# Nanobody mutations against a putative UV protection and mutation protein

Target, a putative UV protection and mutation protein: MGFPSPAADYVEETLSLDKKLIDKPHATFFMRAGATYLRDGIIQGALLIVDRSLTACDGSLLVCSMDGELRIKRYRKHPQPHLVNLENGKKERLPADELDDSPVFGVITYIINDARLGEFDDCPVM

Starting nanobody, numbered sequentially along its chain: EVQLVESGGGVVQPGGSLRLSCAASGFTLNNYVMSWVRQAPGKGPEWVSSILQMLNVTYYADSVKGRFTISRDNSKNTLYLQMNSLRPEDTALYYCARERNGKPGDYTKSSQGTLVTVSS

Here is the predicted structure of the unmutated complex.
């Protein structure tokens, strides 16, 4: 039993990005980044494509449910499996003995930043 | 210690209602996908309903849609299943389960189960 993908409900049929970026629509969620993490290529407001059916690899970006909130963490396997706090770079222990028994929402597969966010209000209308 | 303890089962007439509760301890319910599963006598497990972690997105098996409602109360760390318009085919052992991340339908913890009997 899979979960419905929010993107499948709202995506126009002519947009080829669906086919390119969404591998498993039933397991795919779209979320917005609440903060900037430059080292990880995330600018606040970025569209995150999250796949709940993927198994994380060393270096995967994860959406985790922690302390009543969804948070982005980097998963690292070495020297022992742990999470990296994107705000300060500090190592955090996994909430459970194994990652797949930890409160992980899904794996981030793509980060889409809006390149025009830096434009000023006087941008020419051409 | 991770525990799931359910209650609220019993005998009810067709068309009646019951509310099942599943109290969690040792983990925060809202951090996991939680499901209700039932097993009728002589049959295999049947998924009934799920509620997504952190979100109030809910899913239902076609056989119960419109009659059953899954919910959770984060302040009580408790999962609920409101069952209305009960039918004899709803008779089953009902249990709640915590889903393994990345593997829908695979559970890391399940409760023991509470029997719901719908009969005249």

All structures and outcomes here are computed predictions rather than measurements, and real binding may differ.

## Methionine 54 to glycine, glycine 102 to serine

What happens when the binder loses a side chain at 54 and gains a small one at 102?

Result: The variant scores below its parent, the starting design. Binder Met54 lay against target Ser65, Gly68, Glu69 and Leu70, while binder Gly102 grazed the target's Arg52–Leu54 loop. The variant cannot be placed reliably, and neither mutation can be blamed alone.

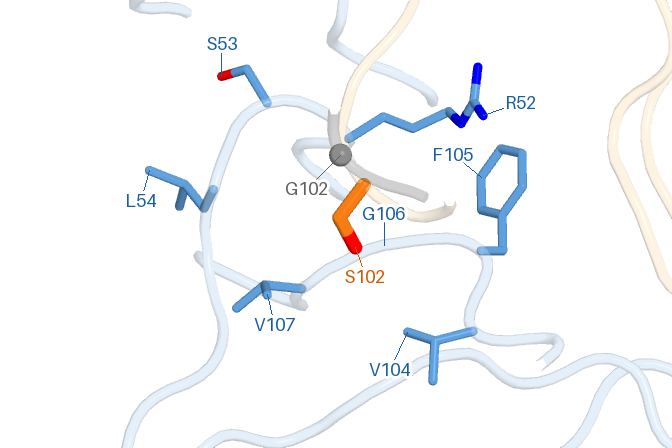
Glycine 102 to serine near target Arg52, Ser53 and Leu54, with the old residue gray, the new one orange and target residues blue. These views use one predicted model apiece and draw its polar contacts as dashes; the text counts only contacts that most of the models share.

## Leucine 52 to methionine

Can a more flexible hydrophobic side chain replace binder Leu52?

Result: The mutation is predicted to diminish binding. Leucine rested against target Phe29, Arg52 and Phe105, and with methionine no dependable binding geometry emerges. A compact, branched side chain may fit these aromatic rings better.

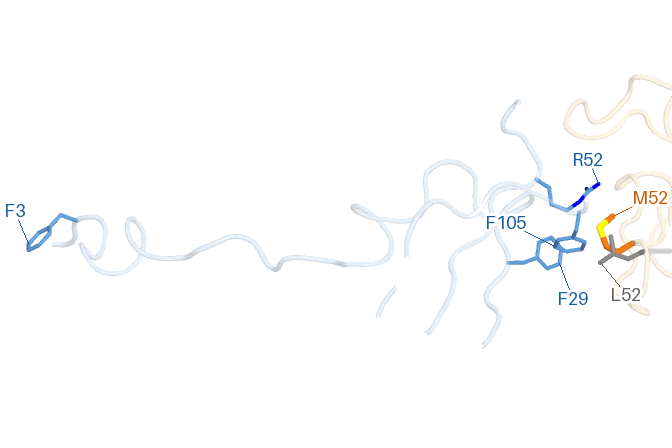
Leucine 52 to methionine, with target Phe29, Arg52 and Phe105.

## Asparagine 101 to phenylalanine

How does an aromatic ring compare with a polar amide at binder position 101?

Result: This variant is a better predicted binder and becomes the parent. Asparagine hydrogen-bonded to the backbone of target Leu99, Asp100 and Ser102. Phenylalanine lies against target Leu99, Asp100, Val104 and Gly106, with a backbone-to-backbone hydrogen bond to Asp100. Covering this partly nonpolar patch seems worth more than the amide's bonds.

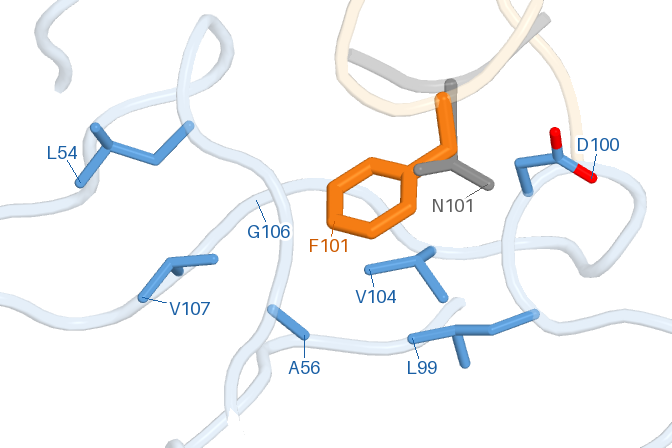
Asparagine 101 to phenylalanine, with target Leu99, Asp100, Val104 and Gly106.

## Glutamine 53 to glycine, tyrosine 59 to arginine

What if the binder gives up an amide at 53 and takes on a positive charge at 59?

Result: The pair scores above the parent, and both mutations are kept. Glycine forfeits the glutamine's hydrogen bonds to target Ser65 and Val104. Where tyrosine only brushed target Phe29, arginine rests against it and hydrogen-bonds to the target's His26 backbone. Binder Val33, Leu55 and Phe101 also gain contacts with target Arg52, Met31 and Thr55, respectively. Arginine's reach, glycine's flexibility or both could be responsible.

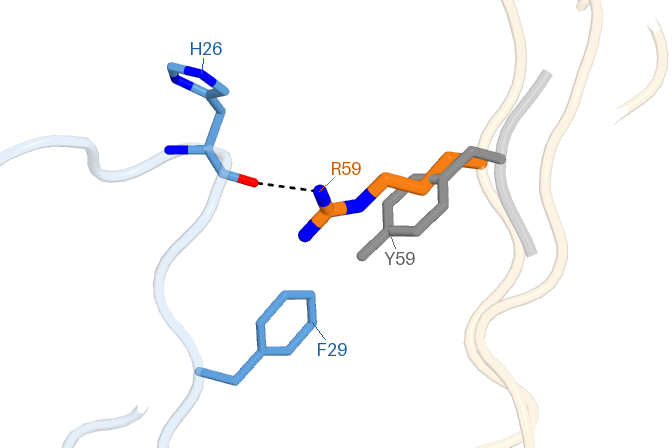
Tyrosine 59 to arginine, with target His26 and Phe29.

## Valine 33 to threonine

Does swapping a methyl for a hydroxyl matter at binder position 33?

Result: Predicted binding is essentially unchanged, so the parent stays. Valine leaned on target Arg52, whereas the similarly shaped threonine hydrogen-bonds to it. Nearby, binder Leu55 shifts from target Met31 to Phe29, and binder Arg59 loses touch with that ring. The gains and losses may cancel.

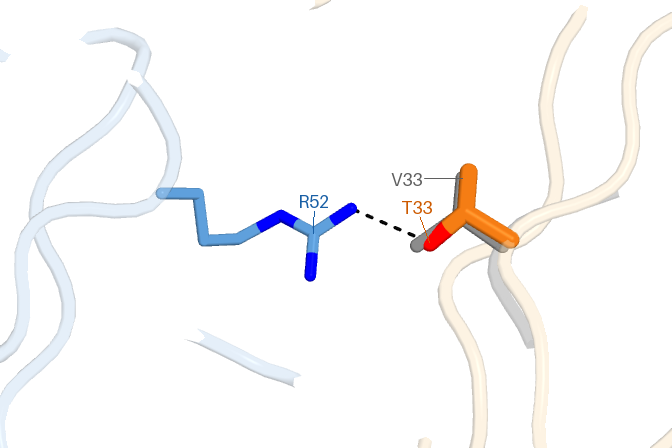
Valine 33 to threonine, beside target Arg52.

## Valine 33 to threonine, arginine 59 to tyrosine, glycine 102 to serine

How does that threonine fare alongside a restored tyrosine at 59 and serine at 102?

Result: The variant scores far below the parent and has no trustworthy placement. Threonine alone was neutral, so suspicion falls on removing binder Arg59, which bonded to target His26, or on crowding the target's Arg52–Thr55 loop with serine.

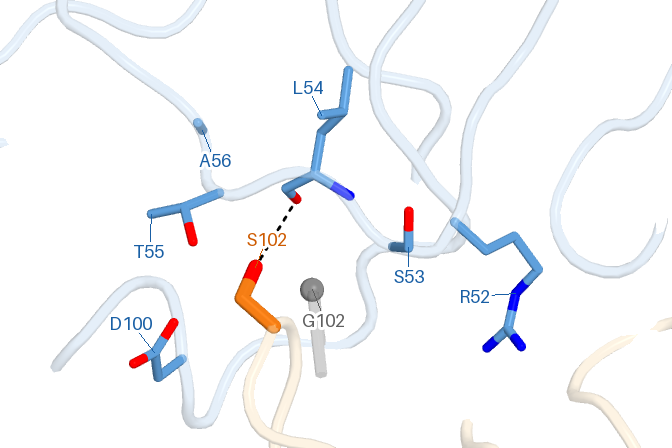
Glycine 102 to serine, with target Arg52 through Ala56.

## Asparagine 31 to phenylalanine, leucine 55 to tryptophan, threonine 108 to histidine

What do larger, ring-bearing side chains do at these binder positions?

Result: Together they are predicted to diminish binding greatly. In the parent, binder Asn31 meets target Ser65, binder Leu55 meets target Met31 and Phe105, and binder Thr108 hydrogen-bonds to target Asp101. The rings may be too bulky, but the modelled complex is too uncertain to show a cause.

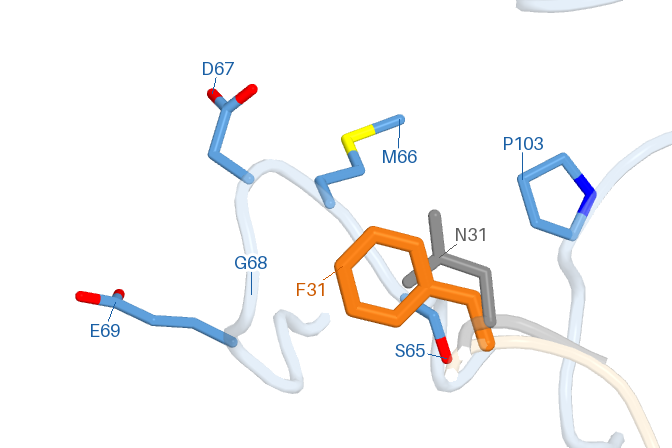
Asparagine 31 to phenylalanine, overlaid on the parent's pose near target Ser65 through Glu69.

## Asparagine 31 to leucine, valine 33 to tyrosine

What comes of a nonpolar side chain at binder position 31 and an aromatic one at 33?

Result: This is a much poorer predicted binder. Leucine stays against target Ser65 and adds a backbone hydrogen bond, while tyrosine reaches beyond target Arg52 to Phe29 and Phe105. However, binder Phe101 loses its hold on target Thr55 and Asp100. The new contacts may come at the cost of unseating a more valuable one.

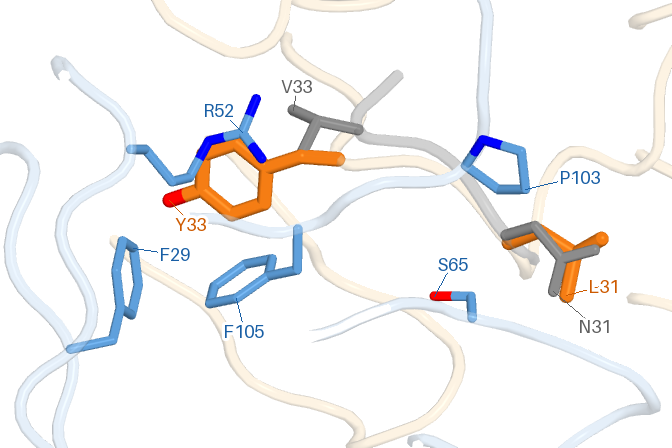
Asparagine 31 to leucine and valine 33 to tyrosine, with target Phe29, Arg52, Ser65 and Phe105.

## Phenylalanine 101 to asparagine, glycine 102 to serine

What if the binder carries neighboring polar residues at 101 and 102?

Result: The variant scores far below the parent. It gives up a ring that touched target Thr55, Ala56, Leu99, Asp100, Val104, Gly106 and Val107, and it finds no convincing position on the target. Either mutation could contribute.

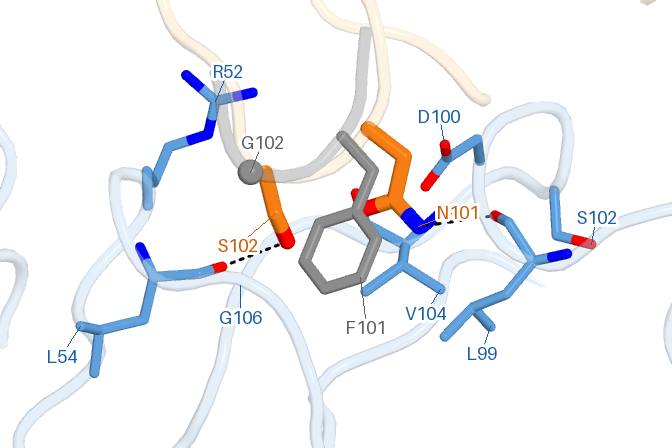
Phenylalanine 101 to asparagine and glycine 102 to serine, with target Arg52, Leu99, Asp100 and Val104.

## Phenylalanine 101 to asparagine

What does this reversal do by itself?

Result: It too is predicted to diminish binding sharply. Asparagine bonds to the backbone of target Leu99, Asp100 and Ser102 but lacks the ring's contacts with target Thr55, Ala56, Gly106 and Val107, suggesting that broad coverage matters here. This variant can still be placed, which hints that binder Ser102 added to the previous one's trouble.

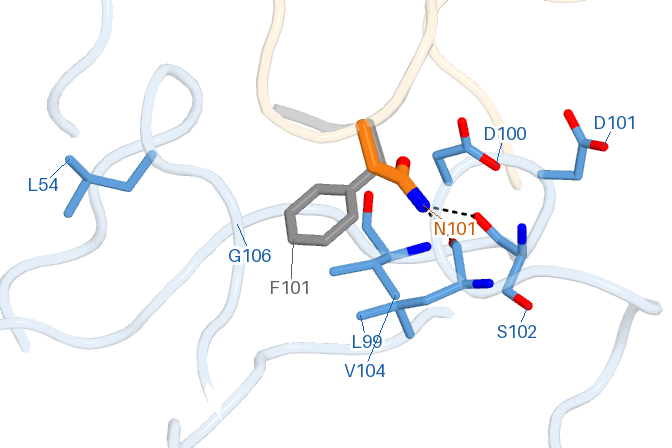
Phenylalanine 101 to asparagine, with target Leu99, Asp100, Ser102 and Val104.

## Asparagine 30 to arginine, asparagine 31 to aspartate, valine 33 to threonine

How does the nanobody's first binding loop respond to opposite charges and a hydroxyl?

Result: The combination is predicted to boost binding, and all three mutations carry forward. Binder Arg30 reaches target Gly68, where asparagine had no lasting contact. Binder Asp31 adds hydrogen bonds to target Ser65 and the Gly68 backbone, despite the nearby negative charge of target Asp67. Binder Thr33 bonds to target Arg52. Since threonine alone was neutral, the gain probably involves position 30, 31 or both.

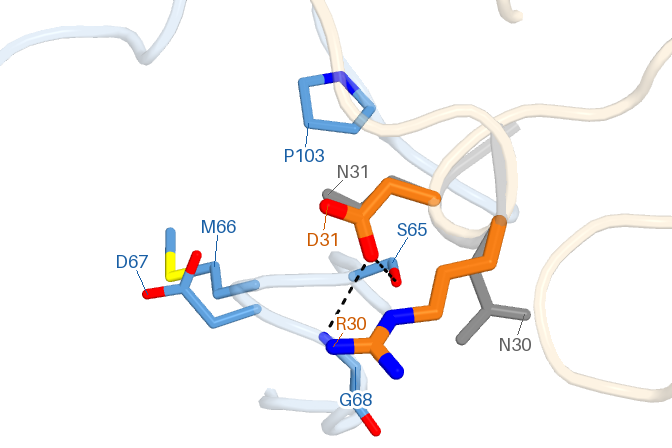
Asparagine 30 to arginine and asparagine 31 to aspartate, with target Ser65, Asp67 and Gly68.

## Aspartate 31 to asparagine, tyrosine 32 to alanine, arginine 100 to glutamate

What follows from neutralizing binder position 31, trimming 32 and reversing the charge at 100?

Result: The variant is a far poorer predicted binder, with no reliable bound arrangement. Binder Tyr32 had covered target Ser102 and Pro103 and bonded to the Asp101 backbone. Binder Arg100 had formed a salt bridge with target Asp100, which glutamate would probably repel. These effects cannot be separated from the change at 31.

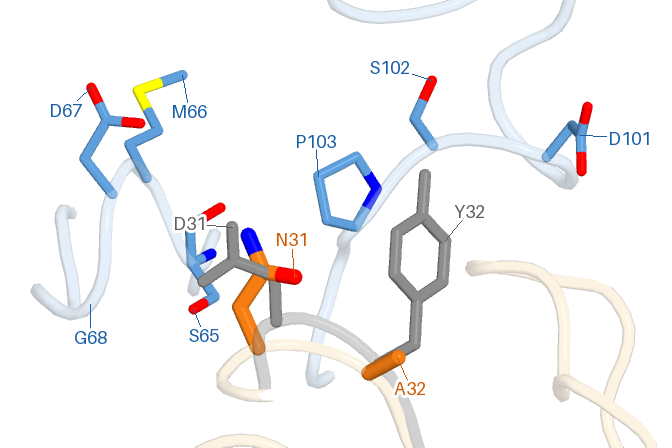
Aspartate 31 to asparagine and tyrosine 32 to alanine, overlaid on the parent's pose near target Ser65, Asp101 and Pro103.

## Methionine 54 to glycine

What happens when the binder's Met54 side chain is removed alone?

Result: The variant scores above the parent and replaces it. Methionine pressed on target Gly68 and Leu70, which glycine only skims. Binder Arg30 now hydrogen-bonds to the backbone of target Asp67, and binder Asp31 also touches that residue, although binder Leu55 and Val57 each lose a contact. Less bulk may let the first binding loop settle closer. The earlier drop with this mutation may reflect the accompanying serine or the different parent.

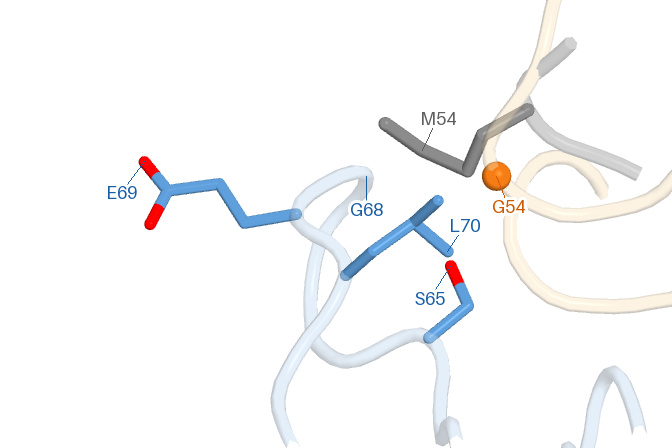
Methionine 54 to glycine, with target Ser65, Gly68, Glu69 and Leu70.

## Leucine 55 to methionine

Does an unbranched hydrophobic side chain make a difference at binder position 55?

Result: The variant scores about level with the parent and is not kept. Both side chains touch target Phe105, with methionine exchanging target Leu70 for Phe29. One nonpolar contact apparently substitutes for another.

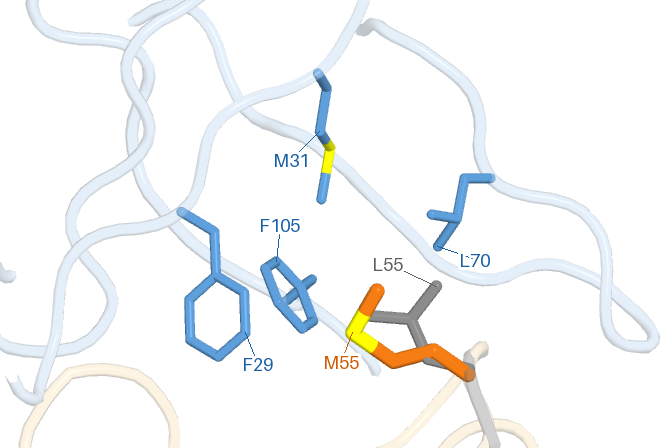
Leucine 55 to methionine, with target Phe29, Leu70 and Phe105.

## Aspartate 31 to methionine, glycine 53 to methionine, phenylalanine 101 to asparagine

What if the binder gains hydrophobic side chains at 31 and 53 while losing one at 101?

Result: These mutations are predicted to diminish binding severely, and no credible complex emerges. They remove the binder's Asp31, a hydrogen-bond partner of target Ser65, and add bulk at 53 near target Leu70 and Phe105. Losing binder Phe101 was very costly alone and may be explanation enough.

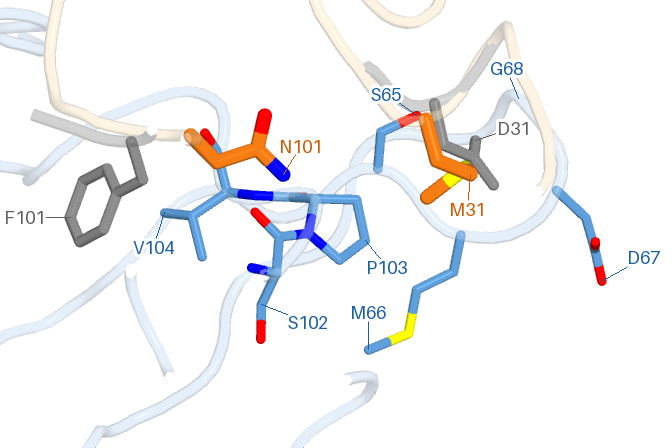
Phenylalanine 101 to asparagine and aspartate 31 to methionine, overlaid on the parent's pose near target Ser65, Asp67 and Val104.

## Arginine 98 to threonine, arginine 100 to histidine

Can shorter polar residues stand in for these binder arginines?

Result: The variant scores far below the parent, and its position on the target is unresolved. Binder Arg98 and Arg100 formed salt bridges with target Asp101 and Asp100, respectively. Threonine and a mostly uncharged histidine probably lack the reach and charge for this acidic patch, though their separate costs are unknown.

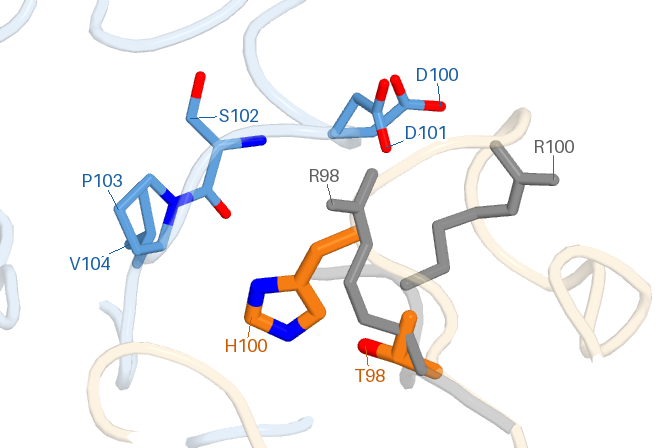
Arginine 98 to threonine and arginine 100 to histidine, overlaid on the parent's pose near target Asp100 and Asp101.

## What does this target want from a binder?

The best design overall is: EVQLVESGGGVVQPGGSLRLSCAASGFTLRDYTMSWVRQAPGKGPEWVSSILGGLNVTRYADSVKGRFTISRDNSKNTLYLQMNSLRPEDTALYYCARERFGKPGDYTKSSQGTLVTVSS

It carries Arg30, Asp31, Thr33, Gly53, Gly54, Arg59 and Phe101, and is a far better predicted binder than the start, with a confidently modelled interface.

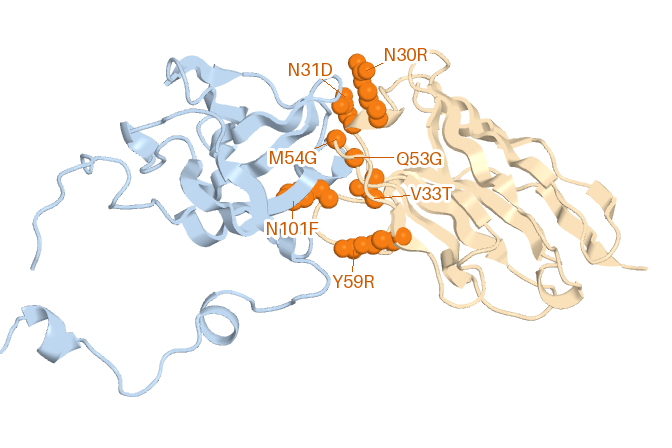
The whole final complex, with the target pale blue, the binder pale orange and side chains that differ from the start as orange spheres.

The predictions most clearly favor phenylalanine at binder position 101, spread across the target surface around Ala56, Leu99, Val104 and Val107. They also favor complementary charges, with binder Arg98 and Arg100 facing target Asp101 and Asp100. Binder Tyr32 and Thr108 add hydrogen bonds in that region, and binder Glu99, which was never varied, pairs with target Arg52.

Around target Phe29 and Phe105, the preference is for moderate hydrophobic side chains: leucine at binder position 52, and leucine or methionine at 55. The target's Ser65–Gly68 stretch suits polar partners in binder Arg30 and Asp31, with glycine nearby at 54. Binder Gly53 and Arg59 are favored as a pair, and either valine or threonine serves at 33.

The predictions argue against asparagine at binder position 101 and methionine at 52. On the evidence of combined mutations, they also discourage serine at 102, large rings at 31, 33, 55 and 108, and removing the arginines that face the target's acidic patch.